Substitutions in a minibinder against a bacterial VapC toxin

Our target was a bacterial VapC family toxin from a type II toxin-antitoxin system.

Target sequence: MSKIYYLEDIVSLQNKKVFFDTNILIYLFYSSEEQQQECAKLYNKLLELKIPCYTNFLNISEFYSRCMKIEFAIAKDKDEKLLYKKFRNSPDGLKIEKEISCIAKALLDKFFLATIDFDKKFIAKALDNKTIDLCDKALVEICKQKNMILFTNDKDFKNTNLNILALHDF

Starting binder sequence: MLSRSQKMEIRATFLISGSREAIELLKELAGDPESRRKVIEELKKEFPGMKEFLDEHEDEILSS

Here is the predicted structure of the unmutated complex.
């Protein structure tokens, strides 16, 4: 059974490490002010208490890709026939990609990276299980092996036996 | 006038890297001090969470 922590509980996590999933990175650094401000309350408290903040290269890679897709969706609203490859190669798309890349590089500098060795048996078994996606399975394993609190808004993690830091109303 | 993605980059830089890096980026993107005043007002309106930071550092942002 997963234990759920909220903003008011962060003081009890001072001896712990917190792992950020991709959605949390997007809320903090590439979302509307409303979503950002709520998530930032938790992030700022973690920083205030000097609780180490972790992520993984796969999460940063997904952050980059999803930010590009967000910008493509906005461009496509203005030009319904726009294709993603054409958008990416446009002057605006190239500028946007540079901006998102700069943010991703800053994330790489700011966050600790948590990695574990995944053997072929783990990866093959994870590919057969369709309950959550492969990247999510990898991050569950990282958090278990490294004894980390998972910071996420995805309720699908409730049944993973992880300790979870969540936004309110989880 | 900055684009949506440029304003997002300034906010992200402030949150990740800190005040100095965000100020440098704002100056680079906005250019002259008059343009920076307009960008400061746009950022405060769109991102109220940056208001305290921008008010505290306004003189530095507007300097050469």
């Amino acid at each position: 059974m997963s234990k759920i922590y909220y903003l008011e509980d962060i003081v009890s996590l001072q001896n712990k490490k917190v792992f950020f999933d991709t959605n949390i990175l997007i809320y903090l650094f590439y979302s509307s002010e409303e979503q950002q401000q709520e998530c930032a309350k938790l992030y700022n408290k973690l920083l205030e208490l000097k609780i180490p903040c972790y992520t993984n290269f796969l999460n940063i890679s997904e952050f980059y890709s999803r930010c590009m897709k967000i910008e493509f969706a906005i461009a496509k609203d203005k030009d319904e026939k726009l294709l993603y490859k054409k958008f990416r190669n446009s002057p605006d798309g190239l500028k946007i990609e540079k901006e998102i890349s700069c943010i991703a590089k800053a994330l790489l500098d700011k966050f600790f990276l948590a990695t574990i060795d995944f053997d072929k048996k783990f990866i093959a078994k994870a590919l057969d299980n369709k309950t959550i996606d492969l990247c999510d399975k990898a991050l569950v394993e990282i958090c278990k092996q490294k004894n980390m609190i998972l910071f996420t808004n995805d309720k699908d993690f409730k049944n993973t036996n992880l300790n979870i830091l969540a936004l309110h109303d989880f | 006038m900055l684009s949506r993605s440029q304003k997002m980059e300034i906010r992200a830089t402030f949150l990740i890297s800190g005040s100095r890096e965000a100020i440098e980026l704002l100056k680079e993107l906005a250019g002259d001090p008059e343009s920076r005043r307009k960008v400061i007002e746009e950022l405060k309106k769109e991102f109220p969470g940056m208001k305290e930071f921008l008010d505290e550092h306004e003189d530095e942002i507007l300097s050469s």

All the structures and effects that follow were computed, and none was measured by experiment.

We began with R4P, taking the starting binder as the reference. Arg4, in the binder's first helix, formed a salt bridge with target Glu71 and lay against target Ile74. The substitution was evaluated for its effect on binding, and the prediction was strongly unfavorable. No reliable bound structure emerged. Proline cannot form that salt bridge and may also have disturbed the helix.

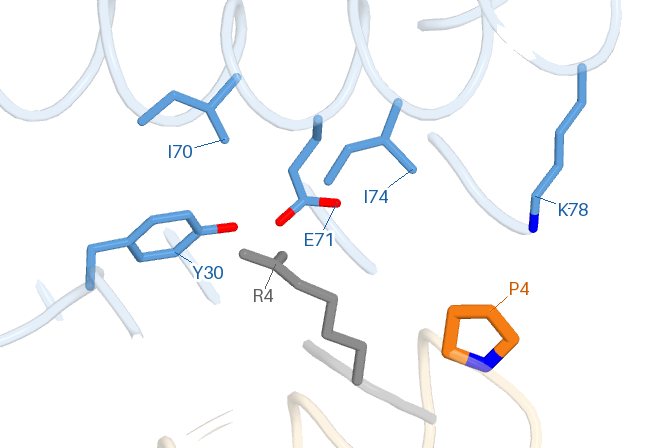
R4P near target Glu71 and Ile74, with the old side chain in gray, the new one in orange and target residues in blue. Dashes in these pictures mark polar contacts in a single prediction; a bond that most other predictions lack is treated as absent in the text.

Further along that helix, A12F replaced an alanine nestled against target Phe29 and Ile103. What it did to predicted binding was weaken it greatly. The binder could not be placed with confidence, perhaps because a space suited to a methyl group had no room for a ring.

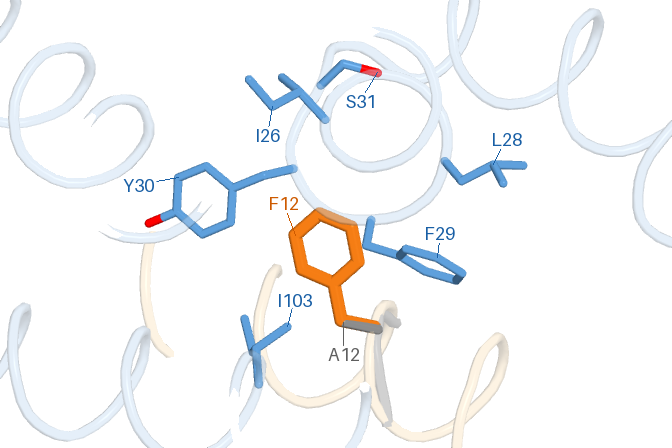
A12F laid onto the reference pose, with target Phe29 and Ile103.

Next came M8F, at a first-helix methionine resting on target Tyr30 and Ser31. If this substitution were made, the prediction went, binding would probably be improved. Phe8 kept both partners, and its flat ring may have fitted the tyrosine better. Elsewhere, binder Ser3 and Gln6 gained hydrogen bonds to target Glu99, binder Glu9 no longer sat near that like charge, and binder Arg11 lost its salt bridge to target Glu33. This design became the reference.

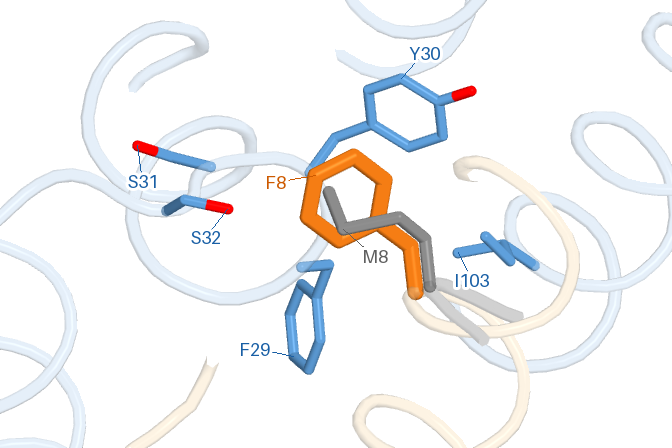
M8F beside target Tyr30 and Ser31.

F47W enlarged a binder loop residue that only brushed target Ser32. Its effect on binding was assessed, and the computed verdict was heavily unfavorable. There was no trustworthy complex to inspect, and so light an original contact did not explain the loss.

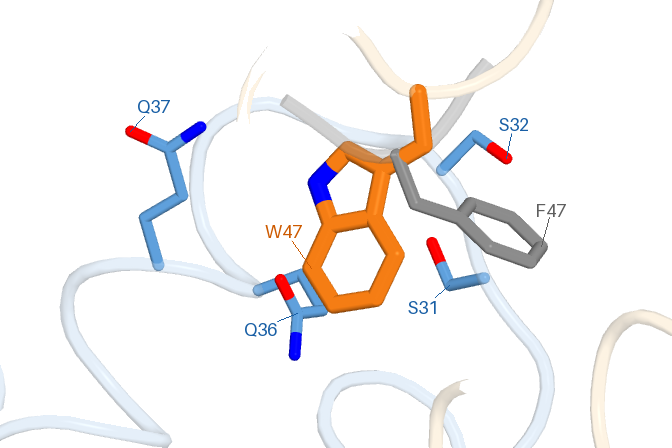
F47W near target Ser32, Gln36 and Gln37.

Back in the first helix, R11V replaced an arginine that hydrogen-bonded to the backbone of target Ser31 and leaned on target Gln36. Its predicted effect was to weaken binding sharply, leaving the binder's placement uncertain. Valine has no side-chain hydrogen-bond donor, and its branched shape suits helices poorly; either could have mattered.

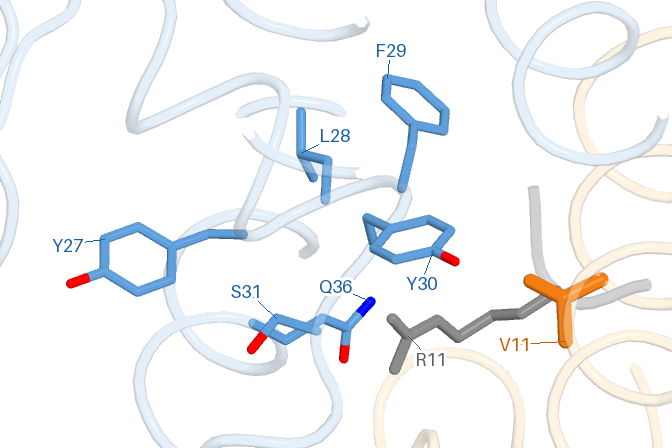
R11V with target Ser31 and Gln36.

One design combined R4K, R11M, A12L and L15K in the first helix. On the target, the old residues had touched, respectively, Glu71 and Ile74; Ser31 and Gln36; Phe29 and Ile103; and Phe29. With these substitutions, binding would be expected to suffer badly. No dependable arrangement was found. Crowding at position 12 or a charge beside target Phe29 were plausible causes, but none was isolated.

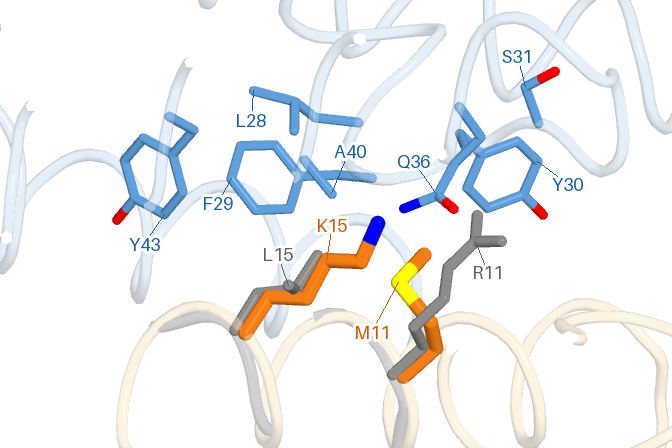
L15K and R11M laid onto the reference pose, with target Phe29, Ser31 and Gln36.

G49A added a methyl group in the binder's fourth helix, where the glycine grazed target Gln37. We can put the question of binding to this one too, and the predicted answer was unfavorable. Ala49 made no lasting target contact. Glycine's small size or backbone freedom may have been useful, though the contacts did not settle it.

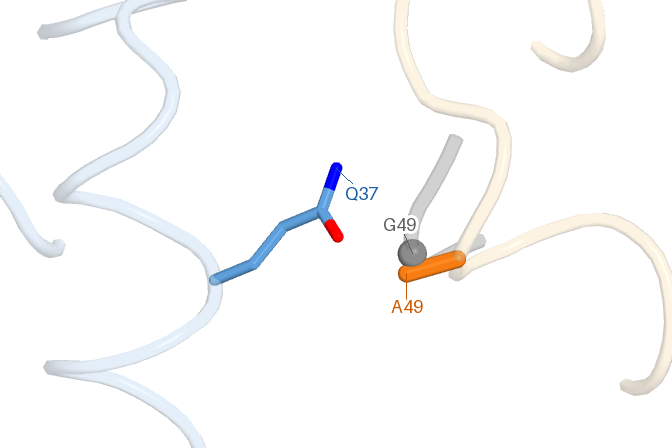
G49A near target Gln37.

R11K kept the positive charge of the binder arginine that reached target Ser31 and Gln36. What it did to modelled binding was weaken it severely, and no credible complex resulted. Charge alone was apparently insufficient in this reference, possibly because lysine could not reproduce arginine's hydrogen-bonding geometry.

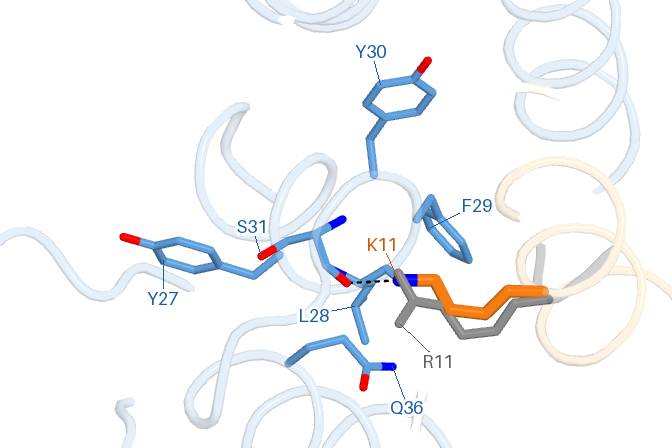
R11K with target Ser31 and Gln36.

P48N exchanged a proline in the binder's fourth helix that just skimmed target Gln37. If it were made, binding would probably be badly compromised, according to the prediction. The bound position was unresolved. That faint contact offered little explanation, although proline's rigidity may have shaped the start of the helix.

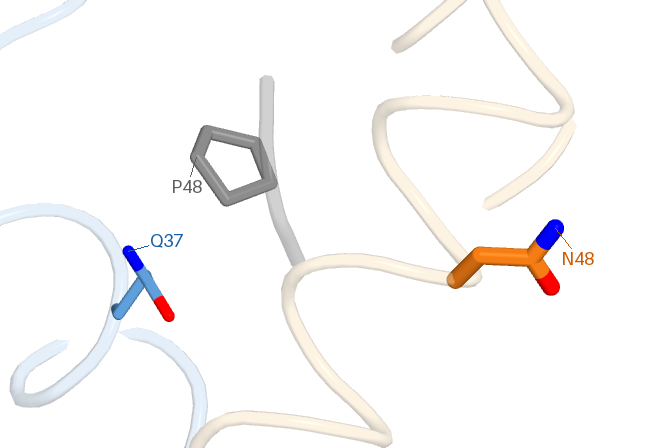
P48N laid onto the reference pose, near target Gln37.

Then came R4K, F8S, E9V and I16A together. In the first helix, Arg4 had met target Glu71 and Ile74, Phe8 target Tyr30 and Ser31, Glu9 target Ile103, and Ile16 target Phe29, Ala106, Leu107 and Lys110. The set was evaluated for binding, and the prediction was very unfavorable, with no convincing complex. Shrinking positions 8 and 16 plausibly removed hydrophobic packing, but the blame could not be divided.

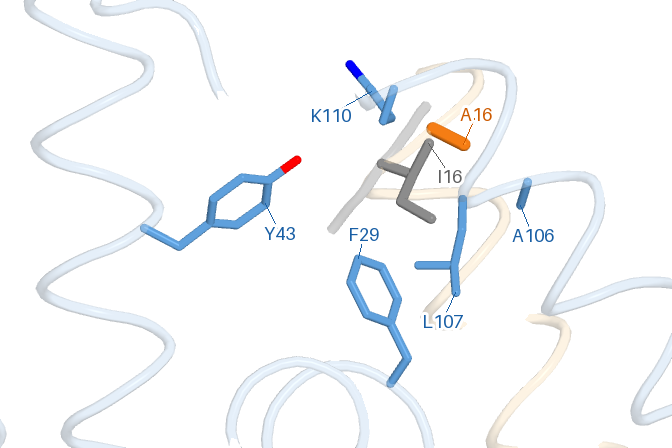
I16A among target Phe29, Ala106, Leu107 and Lys110.

F8W put a larger ring where binder Phe8 lay on target Tyr30 and Ser31. What this did to expected binding was weaken it drastically. Without a reliable structure, we can only infer that tryptophan was too bulky for a site that accepted phenylalanine.

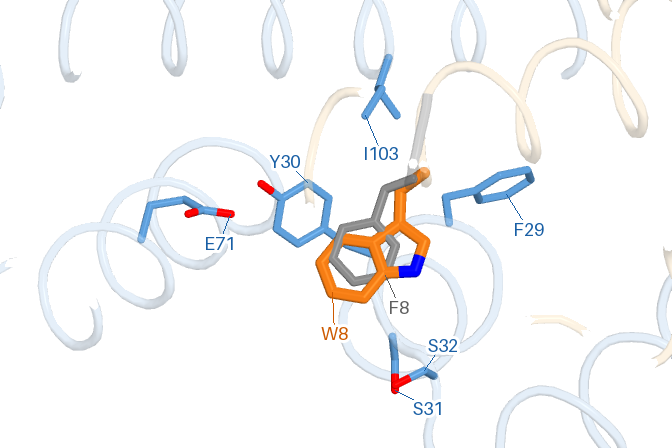
F8W beside target Tyr30 and Ser31.

Another first-helix design joined E9H, R11M, L15F and I16L. Glu9 had touched target Ile103, Arg11 target Ser31 and Gln36, and Leu15 target Phe29, while Ile16 spanned target Phe29, Ala106, Leu107 and Lys110. Were all four made, binding would be predicted to fall steeply. The binder had no well-defined position, so the cause remained open, though losing arginine had already proved costly in this reference.

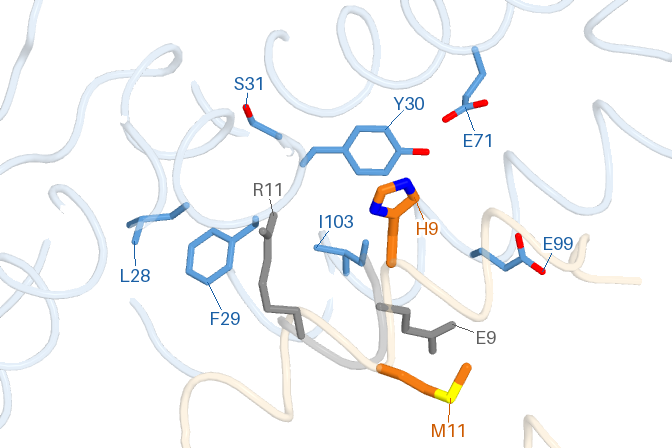
E9H and R11M laid onto the reference pose, with target Ser31, Glu99 and Ile103.

E9R reversed the charge of the first-helix glutamate that rested against target Ile103. It was evaluated for its effect on binding, and the computed call was strongly favorable. Arg9 formed a salt bridge with target Glu99 and lay along target Glu99, Cys102 and Ile103. Its long chain and positive tip probably suited this partly hydrophobic, partly acidic patch. The gain came despite lost hydrogen bonds from binder Ser3 and Gln6 to target Glu99, and from binder Glu46 to target Ser32. The reference now carried M8F and E9R.

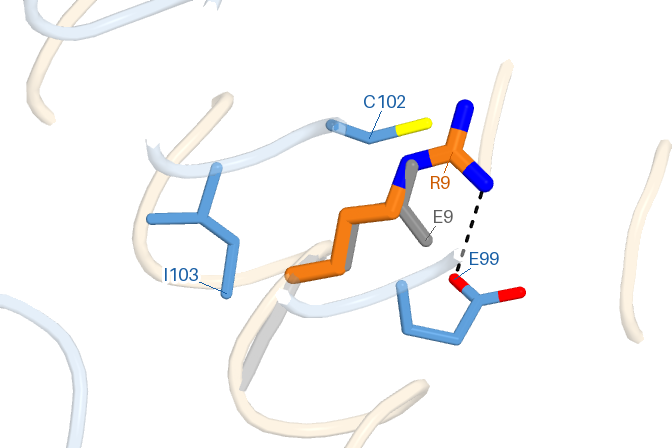
E9R with target Glu99, Cys102 and Ile103.

S5W, F8V, R11W and P48Y followed as a group. Binder Ser5, in the first helix, had hydrogen-bonded to target Tyr30 and touched target Glu99. Binder Phe8 had met target Tyr30 and Ser31, Arg11 target Ser31 and Gln36, and Pro48, faintly, target Gln37. Their predicted effect was to weaken binding greatly, and no secure placement emerged. Three bulky aromatics may have overcrowded the interface, though no single substitution could be blamed.

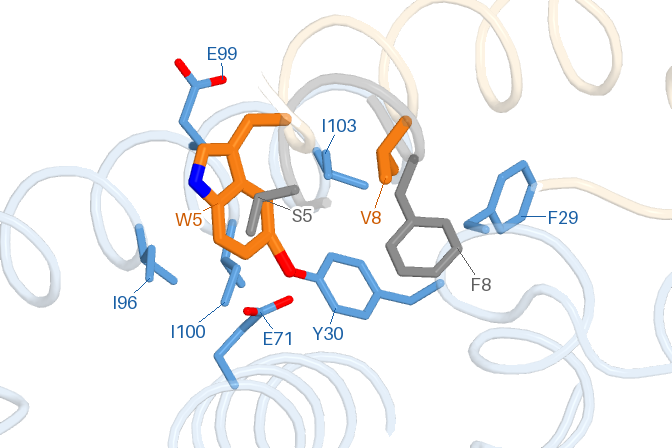
S5W and F8V near target Tyr30, Glu99 and Ile103.

F8Q offered target Tyr30 and Ser31 a polar amide in place of the binder's ring. If it were made, predicted binding would be compromised. Gln8 still touched target Tyr30 and hydrogen-bonded to the backbone of target Ser31. Binder Arg11, Phe47 and Pro48 gained contacts with target Glu33, while binder Ser5 lost its hydrogen bond to target Tyr30. The new contacts apparently did not make up for a hydrophobic side chain at position 8.

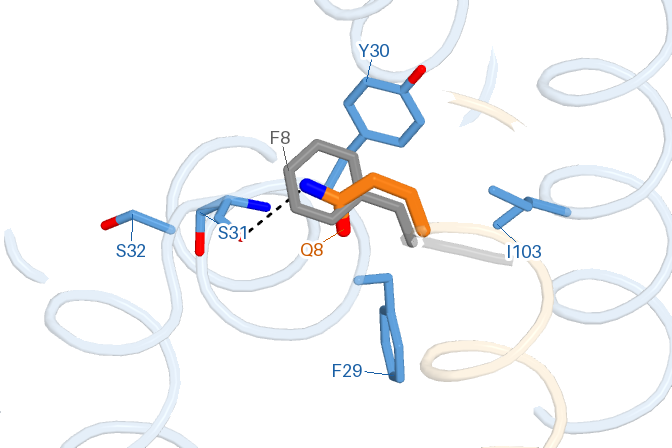
F8Q beside target Tyr30 and Ser31.

L15M replaced the first-helix leucine lying against target Phe29. Its effect on binding was assessed, and the prediction was neutral. Met15 reached target Leu28, Phe29, Ala40 and Tyr43, while binder Ser5 traded its hydrogen bond to target Tyr30 for simple packing. The wider reach brought no clear benefit, perhaps because a flexible chain costs more to hold still. The reference kept its leucine.

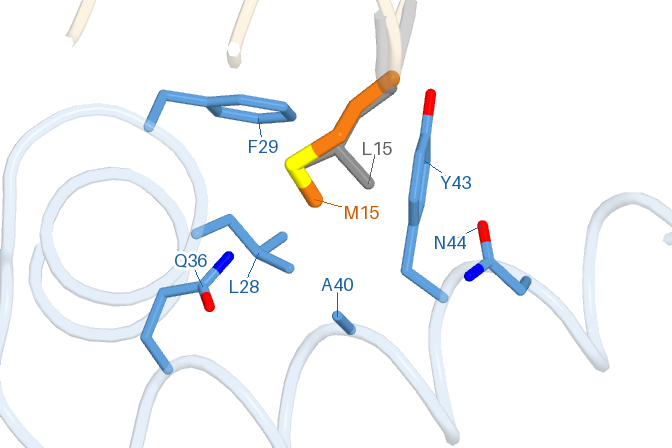
L15M among target Leu28, Phe29, Ala40 and Tyr43.

R11S shortened the binder side chain that engaged target Ser31 and Gln36. What it did to predicted binding was leave it about as it was. Ser11 scarcely reached target Gln36, but binder Phe8 and Phe47 gained contact with target Ser32, and binder Leu15 with target Leu28. Why was serine tolerated when valine and lysine were not? Its small size may have let neighbors settle closer, or Arg9, absent from those earlier designs, may have made Arg11 less necessary. The reference was unchanged.

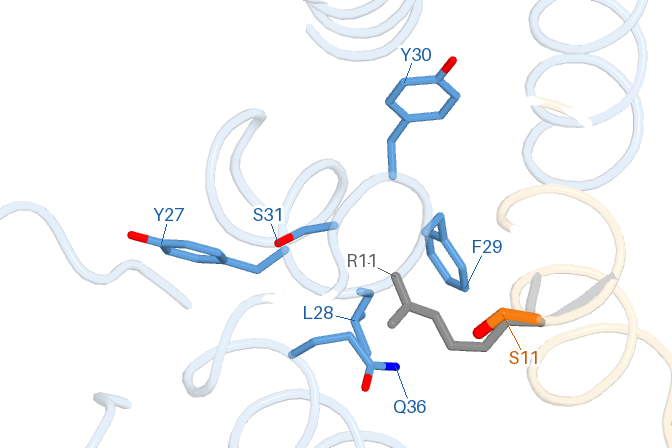
R11S with target Ser31 and Gln36.

The next design combined L15M, I16L, L25V and E46D. Binder Leu15 had touched target Phe29, and binder Ile16 target Phe29, Ala106 and Lys110. Leu25 and Glu46, in the binder's second and third helices, had no persistent target partners. If these substitutions were made, the model suggested, binding would probably be improved.

Met15 now met target Phe29, Gln36 and Tyr43, and Leu16 added target Leu107 and Phe111 to the isoleucine's partners. Val25 remained without a partner. Target Glu33 was brushed by binder Asp46, touched by binder Pro48 and hydrogen-bonded to the backbone of binder Gly49, while binder Ser5 lost its hydrogen bond to target Tyr30. Fuller hydrophobic packing may have helped, but L15M alone had been neutral and the others were never isolated, so the credit belonged to the set. All four entered the reference.

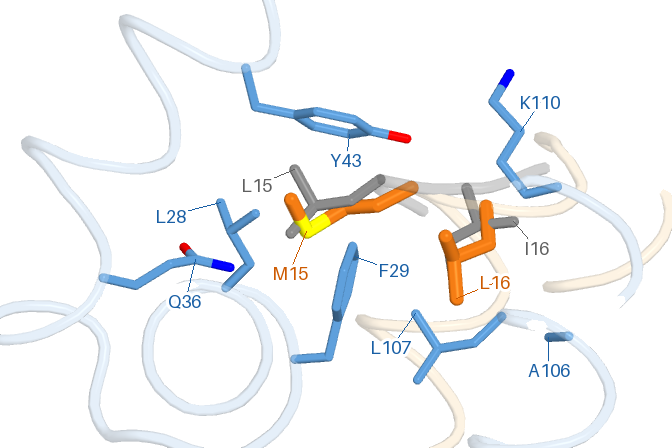
I16L and L15M with target Phe29, Tyr43, Leu107 and Lys110.

F8L put an aliphatic side chain where the binder's ring met target Tyr30 and Ser31. It was evaluated for binding, and the computed call was neutral. Leu8 retained only the contact with target Tyr30, suggesting that moderate hydrophobic bulk could serve here without an aromatic ring. The reference kept Phe8.

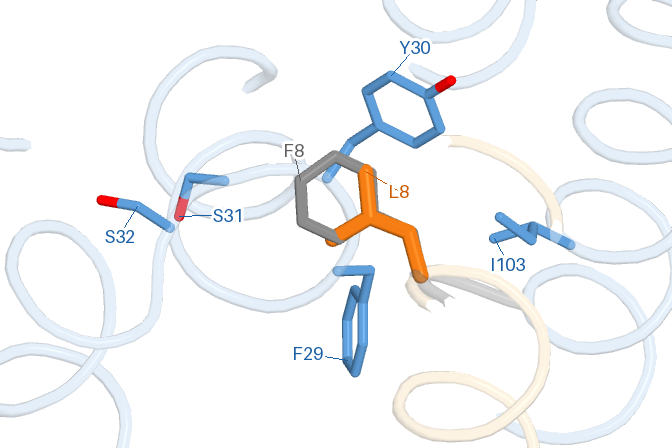
F8L beside target Tyr30 and Ser31.

The best design overall therefore carried M8F, E9R, L15M, I16L, L25V and E46D. Its interface was modelled with confidence, and it was predicted to bind far better than the starting binder.

Final binder sequence: MLSRSQKFRIRATFMLSGSREAIEVLKELAGDPESRRKVIEELKKDFPGMKEFLDEHEDEILSS

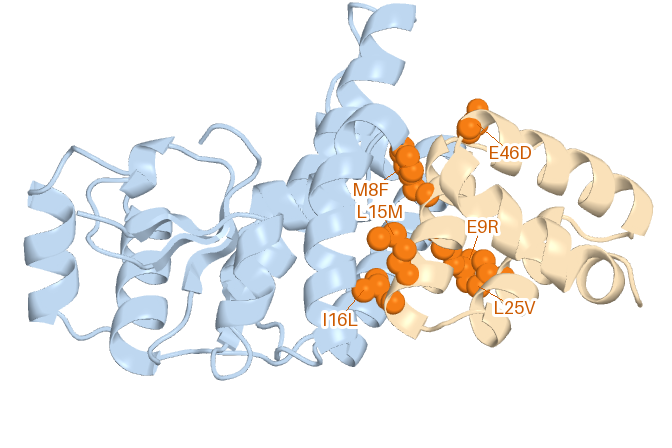
The whole final complex, with the target in pale blue, the binder in pale orange and side chains that differ from the start as orange spheres.

So what did this target want? The predictions favored an interface carried mainly by the binder's first helix, with arginines at positions 4 and 9 facing target Glu71 and Glu99. They favored phenylalanine or leucine at position 8 against target Tyr30, and a small alanine at 12 against target Phe29 and Ile103. Hydrophobic residues at 15 and 16, methionine and leucine in the best design, covered the surface around target Phe29. Position 11 accepted arginine, or serine when tried alongside binder Arg9, and binder Pro48 and Gly49 were best retained beside target Glu33.

The predictions argued against proline at binder position 4, tryptophan or glutamine at 8, glutamate at 9, valine or lysine at 11, phenylalanine at 12 and tryptophan at 47. Above all, they seemed to favor side chains matched in size and chemistry to their sites, since extra contacts alone did not reliably improve a design.